# Minibinder design against a Fur family regulator from Deinococcus

A tryptophan on a target helix is the most distinctive feature of this site: a broad aromatic surface beside two acidic side chains and a stretch of small and greasy ones. The target is a Fur family transcriptional regulator from Deinococcus, and the binder is an 82-residue minibinder that meets it mostly through β-strands. Both the structures and the effects on binding described here are computed, and no experiment stands behind them.

Target sequence: MLRKTILHRRSLPRDRIIAVLDEAPGPLKADEVWALASVHRPGLGIATVYRVLKQLMADEQVRAVTLSTGTQYERCPAGGHPHDHPHFLCRQCHVAYDLPSVLFEPQSLAVPFQIDAYELTLHGLCPQCLSTPPRINI

Starting design: MKKVTLTVSKEDAFKPPYKVDKLTVHVRRNSKNVFVVIEAPKGTPFNAYRVDGGKISRIGKYILARFPKDQEEIELEIEVED

Backbone model:
């Protein structure tokens, strides 16, 4: 039997926003988080979403990612700070995807560097747009 | 699977969620965009096949579509288990 405290936590806007971000293929804009998190929660406002995202970033559970389409949000990798995986932007549907981390082997460098982070964004056509192009919109 | 064609108007944001076939359609809007969130009954496979006039993605058990508020509607083709 679930404890009352556990059931209360599962109904919180924070838990809903975490679930939305965990299920996304890549980072989401705040208004996309809002649209998804407000399903079956009609009283959830965008201001609450921003406040929760800010709290989650302070707790290092979420990070903001600056993409050409604007600021987006994603879950941090387990136990770590972000900047450890590339993103892919589709030029046709504009969906952002997380790609697997790329390990940079230090012995591939001719000179030693202390590398604290990397950022990599790939651009092109995603698999869905390659195989099933959308109709041209207006 | 079968294909379901949906035409969603920006004015649907003023309606409660509604059903088309097995799908439940939720429409919300803000100052810039209209958002369409589509869900199916638990355990029913579905996926976006095509979108006309906007952007679409699969987000867990949902399909999220988006179009600008100055556009009147979006057309979606969804594949759903028959």
């Amino acid at each position: 039997m679930l404890r009352k405290t556990i059931l209360h936590r599962r109904s919180l806007p924070r838990d809903r926003i975490i679930a939305v971000l965990d299920e996304a293929p890549g980072p989401l804009k705040a208004d996309e988080v809002w649209a998804l998190a407000s399903v079956h929660r009609p009283g959830l406002g965008i201001a609450t979403v921003y406040r929760v995202l800010k709290q989650l970033m302070a707790d290092e559970q979420v990070r903001a990612v600056t993409l050409s389409t604007g600021t987006q949000y994603e879950r941090c990798p387990a136990g770590g700070h972000p900047h450890d995986h590339p993103h892919f932007l589709c030029r046709q549907c504009h969906v952002a995807y997380d790609l697997p981390s790329v390990l940079f082997e230090p012995q591939s460098l001719a000179v030693p560097f202390q590398i604290d982070a990397y950022e990599l964004t790939l651009h092109g056509l995603c698999p869905q747009c390659l195989s099933t192009p959308p109709r041209i919109n207006i | 699977m079968k294909k379901v064609t949906l035409t969603v108007s920006k004015e649907d944001a003023f309606k409660p969620p509604y059903k088309v076939d097995k799908l439940t359609v939720h429409v919300r809007r803000n100052s810039k965009n209209v958002f369409v969130v589509i869900e199916a009954p638990k355990g029913t496979p579905f996926n976006a096949y095509r979108v006309d006039g906007g952007k679409i993605s699969r987000i867990g058990k949902y399909i999220l579509a988006r179009f600008p508020k100055d556009q009147e509607e979006i057309e979606l083709e969804i594949e759903v288990e028959d």

## The site and the starting design

The tryptophan is target Trp34. Next to it are target Asp31 and Glu32, then Ala35, Leu36 and Val39. Target Ala24, Leu28, Cys93 and His94 border the same surface, and target Lys29 and Arg16 add positive charge.

In the starting model, binder Phe35 packs against Trp34 and its acidic neighbors. Binder Val37 covers Ala35, Leu36 and Val39, while binder Ile59 reaches Ala24, Leu28 and Leu36. Around this greasy center, binder Arg28 hydrogen-bonds to Ser38, Arg66 forms a salt bridge with Glu32, and Glu39 hydrogen-bonds to His40.

Each mutant below is compared with the baseline, meaning the best design up to that point.

## Thr132 and the edge of Trp34

The first mutant carries p.Tyr49Val, on binder strand 5. The tyrosine packs against target Thr132. The mutant is expected to be a stronger binder than the starting design, and it becomes the baseline. Val49 has no steady contact with the target, so the contacts don't explain the gain; they suggest only that the Thr132 contact is dispensable.

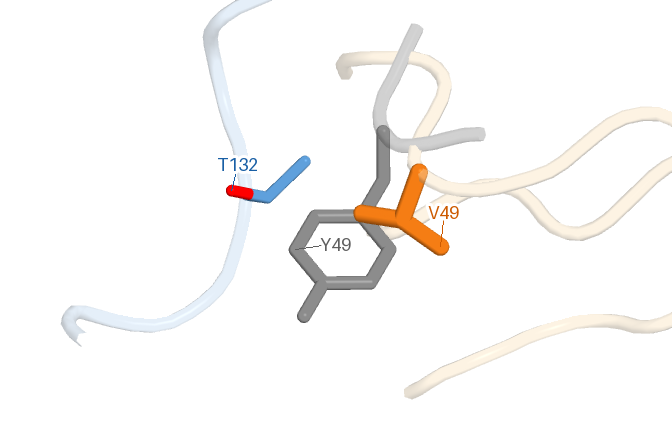
Close-up of p.Tyr49Val near target Thr132, with the old side chain in gray, the new one in orange and the target in blue. Only one of the repeated predictions is pictured each time, with dashes for its possible hydrogen bonds; the text counts only contacts that most of the models share.

The next mutant has p.Arg29Leu, on binder strand 3, where the arginine only grazes target Trp34. Binding is predicted to stay about the same, and the baseline is kept. Leu29 makes the same marginal contact, which probably explains why swapping a charged side chain for a greasy one matters so little.

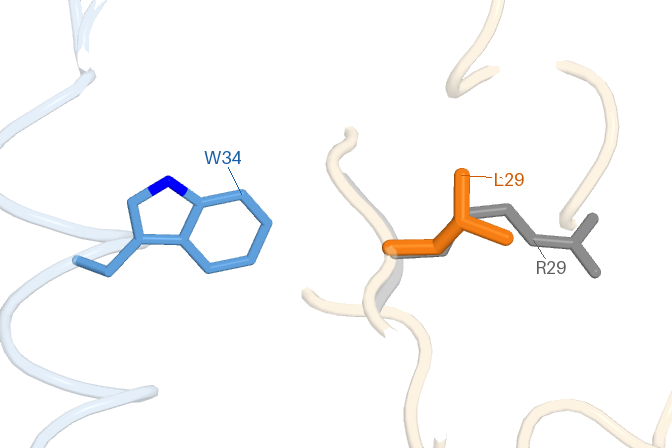
Close-up of p.Arg29Leu beside target Trp34.

## The Glu32 flank

Binder Arg66, on strand 7, packs against target Glu32 and forms a salt bridge with it, though it also lies close to the like-charged target Lys29. In this mutant the substitution is p.Arg66Ser. It is predicted neither to stabilize nor to destabilize the complex appreciably, so the baseline stands. Ser66 has no steady target contact. Elsewhere, binder Asn30 gives up its packing on Trp34 and hydrogen-bonds to Asp31, binder Phe35 packs on Glu32, and binder Ile59 on Glu23. These shifts may offset the lost salt bridge.

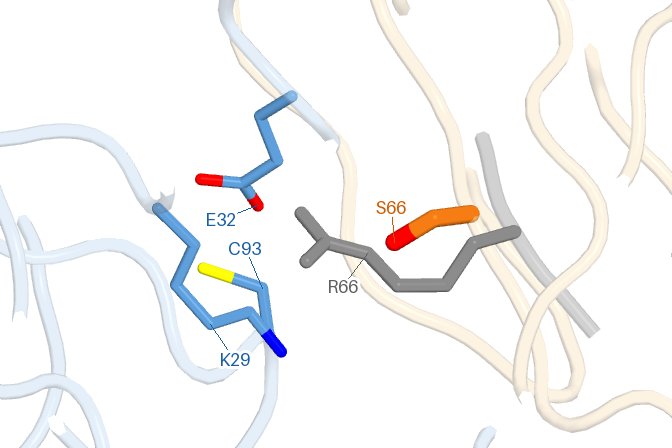
Close-up of p.Arg66Ser with target Lys29, Glu32 and Cys93.

Two residues along the same strand, binder Leu64 also packs against target Glu32. The mutant p.Leu64Met is expected to bind about as well as the baseline, which does not change. Met64 keeps the Glu32 contact and adds Leu36, while binder Arg66 loses its packing on Glu32. Leucine and methionine are both greasy and similar in size, which fits the small effect.

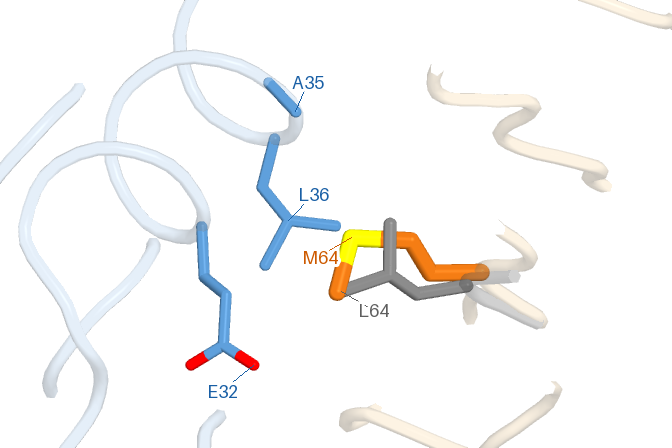
Close-up of p.Leu64Met with target Glu32, Ala35 and Leu36.

Binder Tyr62, again on strand 7, hydrogen-bonds to target Arg16 and packs on Leu36 and Val39. The substitution here is p.Tyr62Arg. No clear change in binding is predicted, and the baseline remains. Arg62 still packs on Leu36 and forms a salt bridge with target Glu23, and binder Ile59 now touches target Pro25 and Val95. The new pairing of opposite charges may make up for the lost tyrosine contacts.

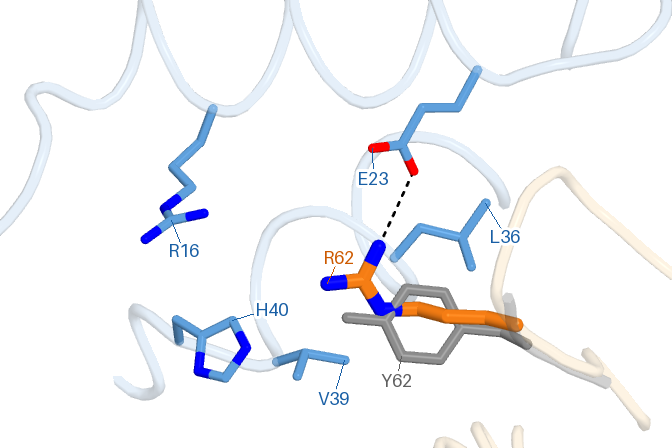
Close-up of p.Tyr62Arg with target Arg16, Glu23, Leu36, Val39 and His40.

Binder Asn33 sits on strand 4 with no steady target contact. The mutant p.Asn33Arg is expected to be neither a stronger nor a weaker binder to any clear degree, and the baseline is unchanged. Arg33 forms a salt bridge with target Asp31 but comes close to the like-charged Lys29. Binder Arg66, meanwhile, trades its packing on Glu32 for a hydrogen bond to the backbone of Cys93. Attraction to Asp31 and repulsion from Lys29 may roughly cancel.

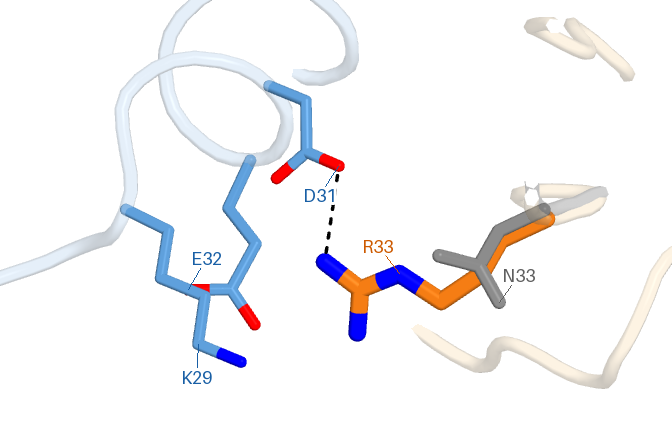
Close-up of p.Asn33Arg with target Lys29, Asp31 and Glu32.

## The Leu28 and Leu36 patch

Binder Ile59, on strand 6, packs on target Ala24, Leu28 and Leu36. The next mutant is p.Ile59Ala. It is expected to be a weaker binder, and the baseline is kept. Ala59 touches only Leu36. The smaller side chain probably leaves Ala24 and Leu28 without a greasy partner.

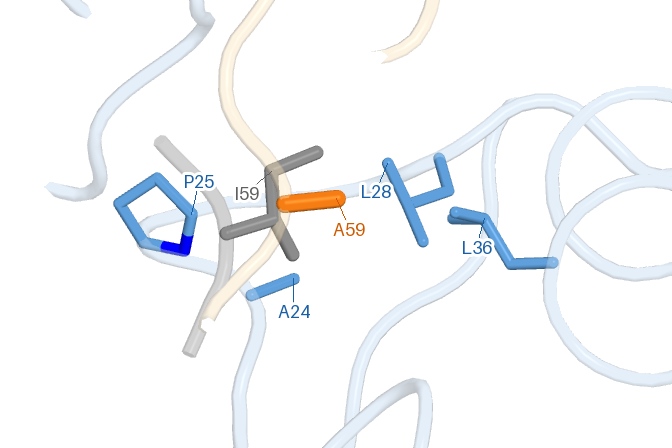
Close-up of p.Ile59Ala with target Ala24, Pro25, Leu28 and Leu36.

## Trp34 and Ser38

Binder Arg28, on strand 3, packs on target Trp34 and hydrogen-bonds to the backbone of Ser38. The mutant p.Arg28Ile is predicted to bind about as tightly as the baseline, which stays in place. Ile28 packs on both Trp34 and Ala35. The Ser38 bond is gone, as are binder Val37's packing on Ala35, Tyr62's bond to Arg16 and Arg66's packing on Glu32. Greasy contact may compensate for the lost polar ones.

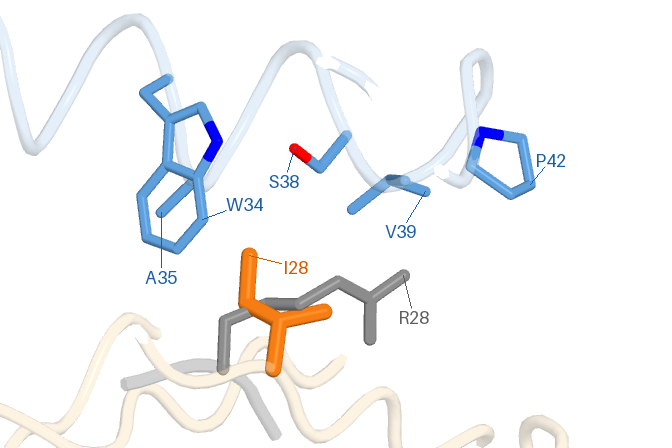
Close-up of p.Arg28Ile with target Trp34, Ala35, Ser38, Val39 and Pro42.

The next mutant combines two substitutions, p.Arg28Thr + p.Arg66Lys. In the baseline, Arg28 makes the contacts just described, and Arg66 pairs with Glu32. The double mutant is predicted to destabilize the complex, and the baseline does not move. Thr28 packs on Trp34 and Ala35, Lys66 forms a salt bridge with Asp31 instead of Glu32, and Tyr62 loses its bond to Arg16. Neither substitution can be blamed on its own, and the listed contacts do not settle the cause.

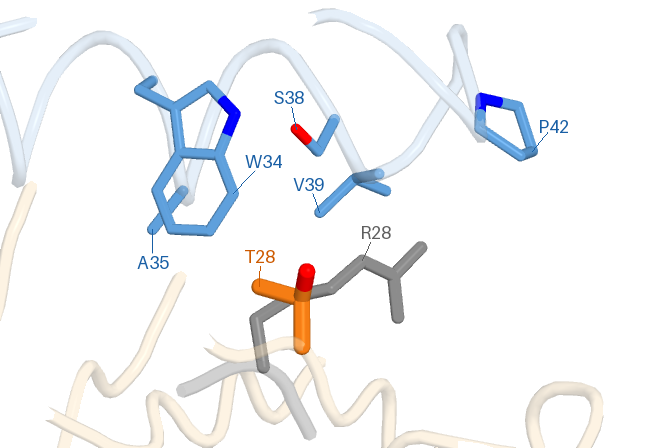
Close-up of p.Arg28Thr with target Trp34, Ala35, Ser38, Val39 and Pro42.

Another pair follows at the same positions, p.Arg28Met + p.Arg66Lys, replacing the same two arginines and their contacts with Trp34, Ser38 and Glu32. This mutant is expected to match the baseline, which again stands. Met28 packs on Trp34 and Ala35. Lys66 makes no salt bridge and remains near Lys29, while Tyr62 hydrogen-bonds to target His40 rather than Arg16. Because Lys66 is present in both pairs, the difference between them points to residue 28, where methionine is larger and greasier than threonine.

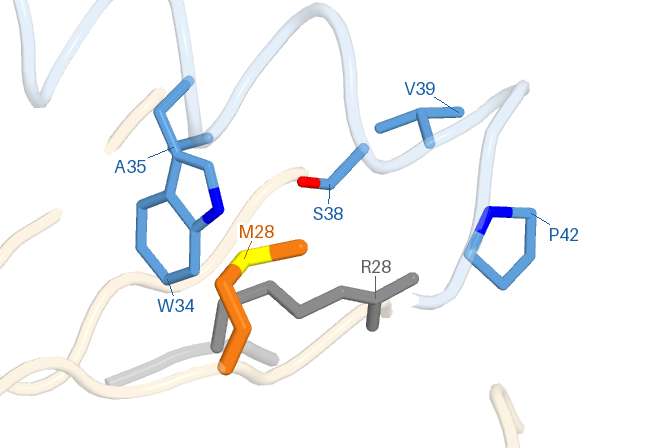
Close-up of p.Arg28Met with target Trp34, Ala35, Ser38, Val39 and Pro42.

The next mutant returns to binder Arg29, which only brushes Trp34, with p.Arg29Ala. Little or no effect on binding is predicted, and the baseline is retained. Ala29 still grazes Trp34, although Tyr62 loses its hydrogen bond to Arg16. As with leucine, the likely reason is that this side chain contributes little to begin with.

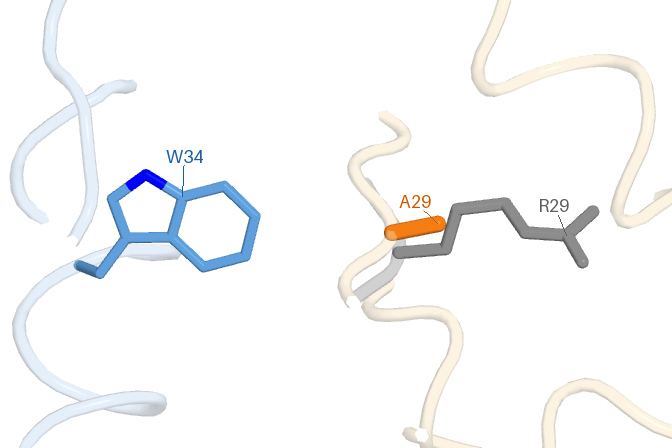
Close-up of p.Arg29Ala beside target Trp34.

## Gln128 and His94

Binder Arg58, on strand 6, has only a marginal contact with target Gln128. The mutant p.Arg58Asn is predicted to stabilize the complex and becomes the new baseline, now carrying Val49 and Asn58. Asn58 hydrogen-bonds to Gln128. A likely reason is that a neutral, polar side chain suits this neutral, polar partner.

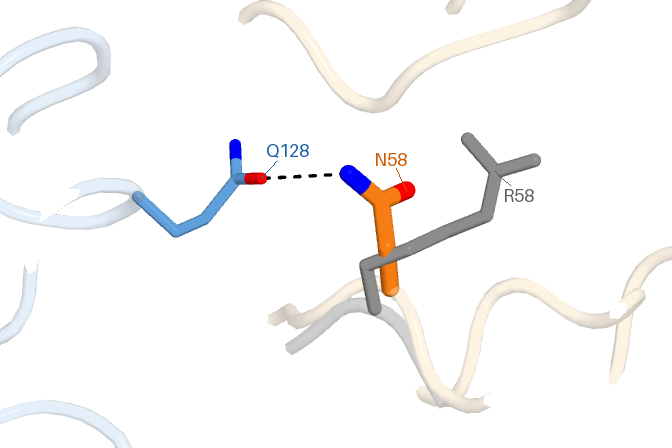
Close-up of p.Arg58Asn with target Gln128.

Also on strand 6, binder Lys55 packs on target His94. With p.Lys55Gln, the mutant is expected to bind much as the baseline does, so the baseline holds. Gln55 keeps the packing and adds a hydrogen bond to His94, and the backbone of binder Asn58 now bonds to Gln128. The extra polar contacts bring no clear predicted benefit, and the model does not show why.

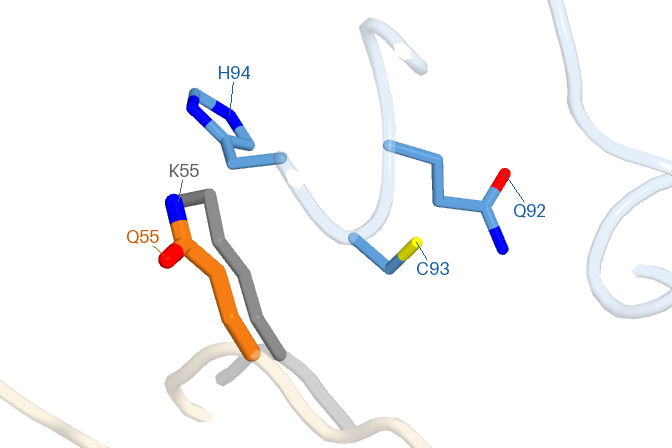
Close-up of p.Lys55Gln with target Gln92, Cys93 and His94.

## The Leu36 and Val39 face

Binder Val37, in the middle of strand 4, packs on target Ala35, Leu36 and Val39. The substitution is p.Val37Phe. This mutant is expected to be a far weaker binder, and the baseline is kept. The binder can no longer be placed on the target with any confidence, so there are no new contacts to interpret. Phenylalanine is much bulkier than valine and may simply not fit.

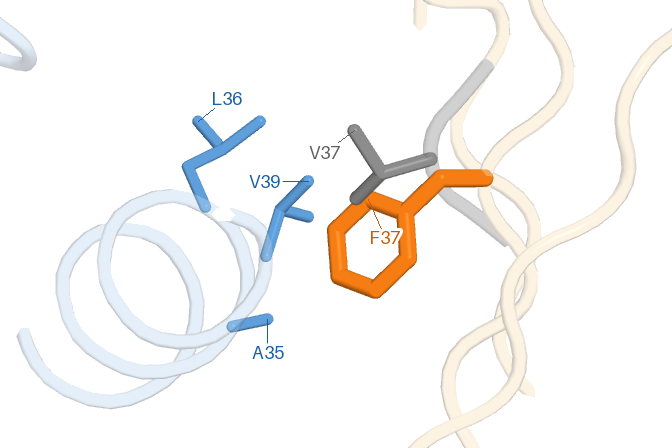
Close-up of p.Val37Phe with target Ala35, Leu36 and Val39.

A double mutant, p.Tyr62Trp + p.Arg66Lys, alters two strand 7 residues. Tyr62 contacts Arg16, Leu36 and Val39, and Arg66 pairs with Glu32. Predicted binding is essentially level, and the baseline carries on. Trp62 packs on target Val20, Glu23 and Leu36, Lys66 lies near Lys29 without a salt bridge, and the backbone of Asn58 bonds to Gln128. The large aromatic ring finds other neighbors, which may balance what is lost.

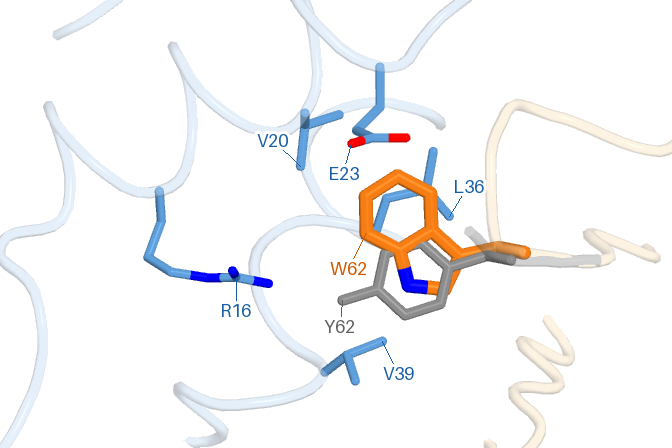
Close-up of p.Tyr62Trp with target Arg16, Val20, Glu23, Leu36 and Val39.

Tyr62, with the same three target contacts, is next replaced alone in p.Tyr62His. The mutant is predicted to be on a par with the baseline, which stays. His62 packs only on Leu36, while the backbone of Asn58 again bonds to Gln128. Leu36 is the one contact shared by every residue modelled at position 62, which may be why the position is so forgiving.

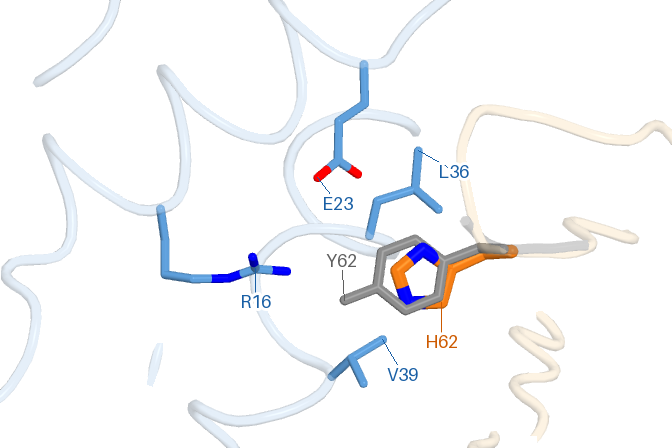
Close-up of p.Tyr62His with target Arg16, Glu23, Leu36 and Val39.

## From Leu28 to Cys93

In the current baseline, binder Ile59 packs on target Ala24 and Leu28. The mutant p.Ile59Val is expected to be a weaker binder, and the baseline is not replaced. Val59 packs on Ala24 and Leu36 but loses Leu28. Binder Leu64 gains Leu36, and binder Ser57 loses Cys93. Like alanine, valine is smaller than isoleucine and probably fills this patch less well.

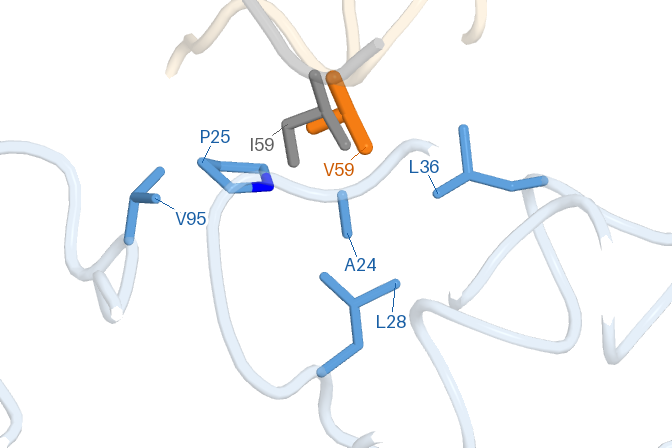
Close-up of p.Ile59Val with target Ala24, Pro25, Leu28, Leu36 and Val95.

The next mutant joins p.Asn33Lys + p.Ser57Ala. Asn33 barely reaches target Asp31, and Ser57, on strand 6, packs on Cys93. Together the substitutions are predicted to stabilize the complex, and both are carried into the new baseline. Lys33 lies near the like-charged Lys29, which does not explain a gain. Ala57 keeps the Cys93 contact, and binder Arg66 moves out of Lys29's reach and hydrogen-bonds to the backbone of Cys93. Less polarity at position 57 may help, but the pair does not show which substitution matters.

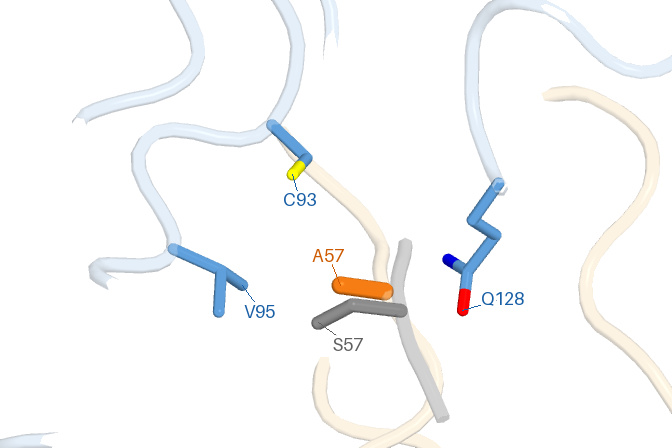
Close-up of p.Ser57Ala with target Cys93, Val95 and Gln128.

## Val39 and its neighbors

Binder Val37 still packs on target Ala35, Leu36 and Val39 when it is changed by p.Val37Tyr. The mutant is predicted to destabilize the complex severely, so the baseline remains as it was. Once more the model finds no dependable placement and offers no contacts to read. Tyrosine, like phenylalanine, is probably too large here.

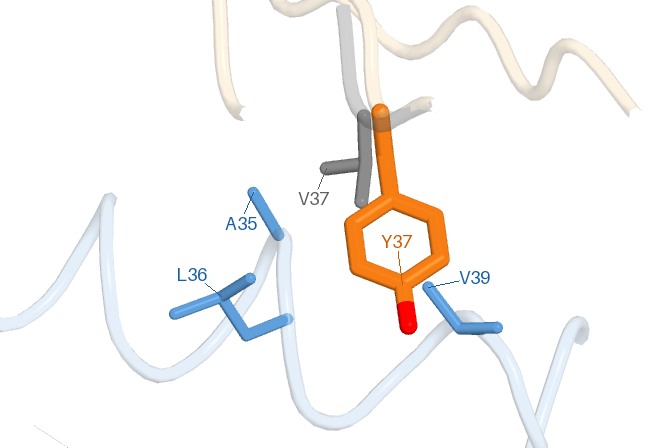
Close-up of p.Val37Tyr with target Ala35, Leu36 and Val39.

## The final design

The best design overall is the last baseline, p.Asn33Lys + p.Tyr49Val + p.Ser57Ala + p.Arg58Asn. It is expected to be a far stronger binder than the starting design, and its modelled interface is confident.

Final design: MKKVTLTVSKEDAFKPPYKVDKLTVHVRRNSKKVFVVIEAPKGTPFNAVRVDGGKIANIGKYILARFPKDQEEIELEIEVED

Binder Phe35, Val37 and Ile59 still cover the greasy center. Arg28 packs on Trp34 and hydrogen-bonds to Ser38 and to the backbones of Pro42 and Leu44. Arg66 holds both Glu32 and the Cys93 backbone. Asn58 now reaches Gln128 through its own backbone, so its side chain's role is less certain than the single mutant suggested.

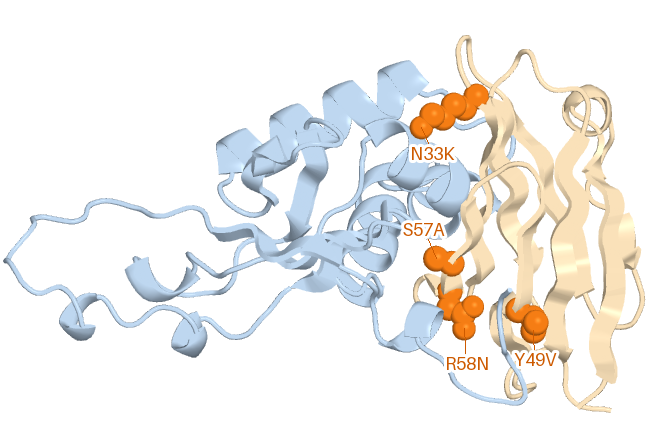
The whole final complex, with the target in pale blue, the binder in pale orange and the side chains that differ from the start as orange spheres.

## What this target wants from a binder

The predictions favor a compact, greasy center. Position 59 needs isoleucine or something that fills the space as well, since both smaller side chains tried there are expected to weaken binding. Position 37 needs a small greasy residue such as valine against Ala35, Leu36 and Val39; large aromatic rings are the clearest thing to avoid. Phe35 against Trp34 looks central in the models, but no substitution tests it.

Position 28 should cover Trp34. Arginine, isoleucine and, alongside Lys66, methionine are all predicted to serve, while threonine with that same lysine is not. At the rim, asparagine at position 58 is favored over arginine beside Gln128, and valine over tyrosine at position 49. Lysine at 33 with alanine at 57 is favored only as a pair, because arginine at 33 alone brings no clear change.

Other positions are forgiving. Position 62 accepts varied side chains that keep touching Leu36, and positions 29, 55 and 64 tolerate the changes tried. Arg66's salt bridge with Glu32 appears useful but not essential, as serine there is predicted to cost little. A new polar contact or salt bridge at the rim is therefore no guarantee of tighter predicted binding, and protecting the fit of the greasy center looks like the better first priority.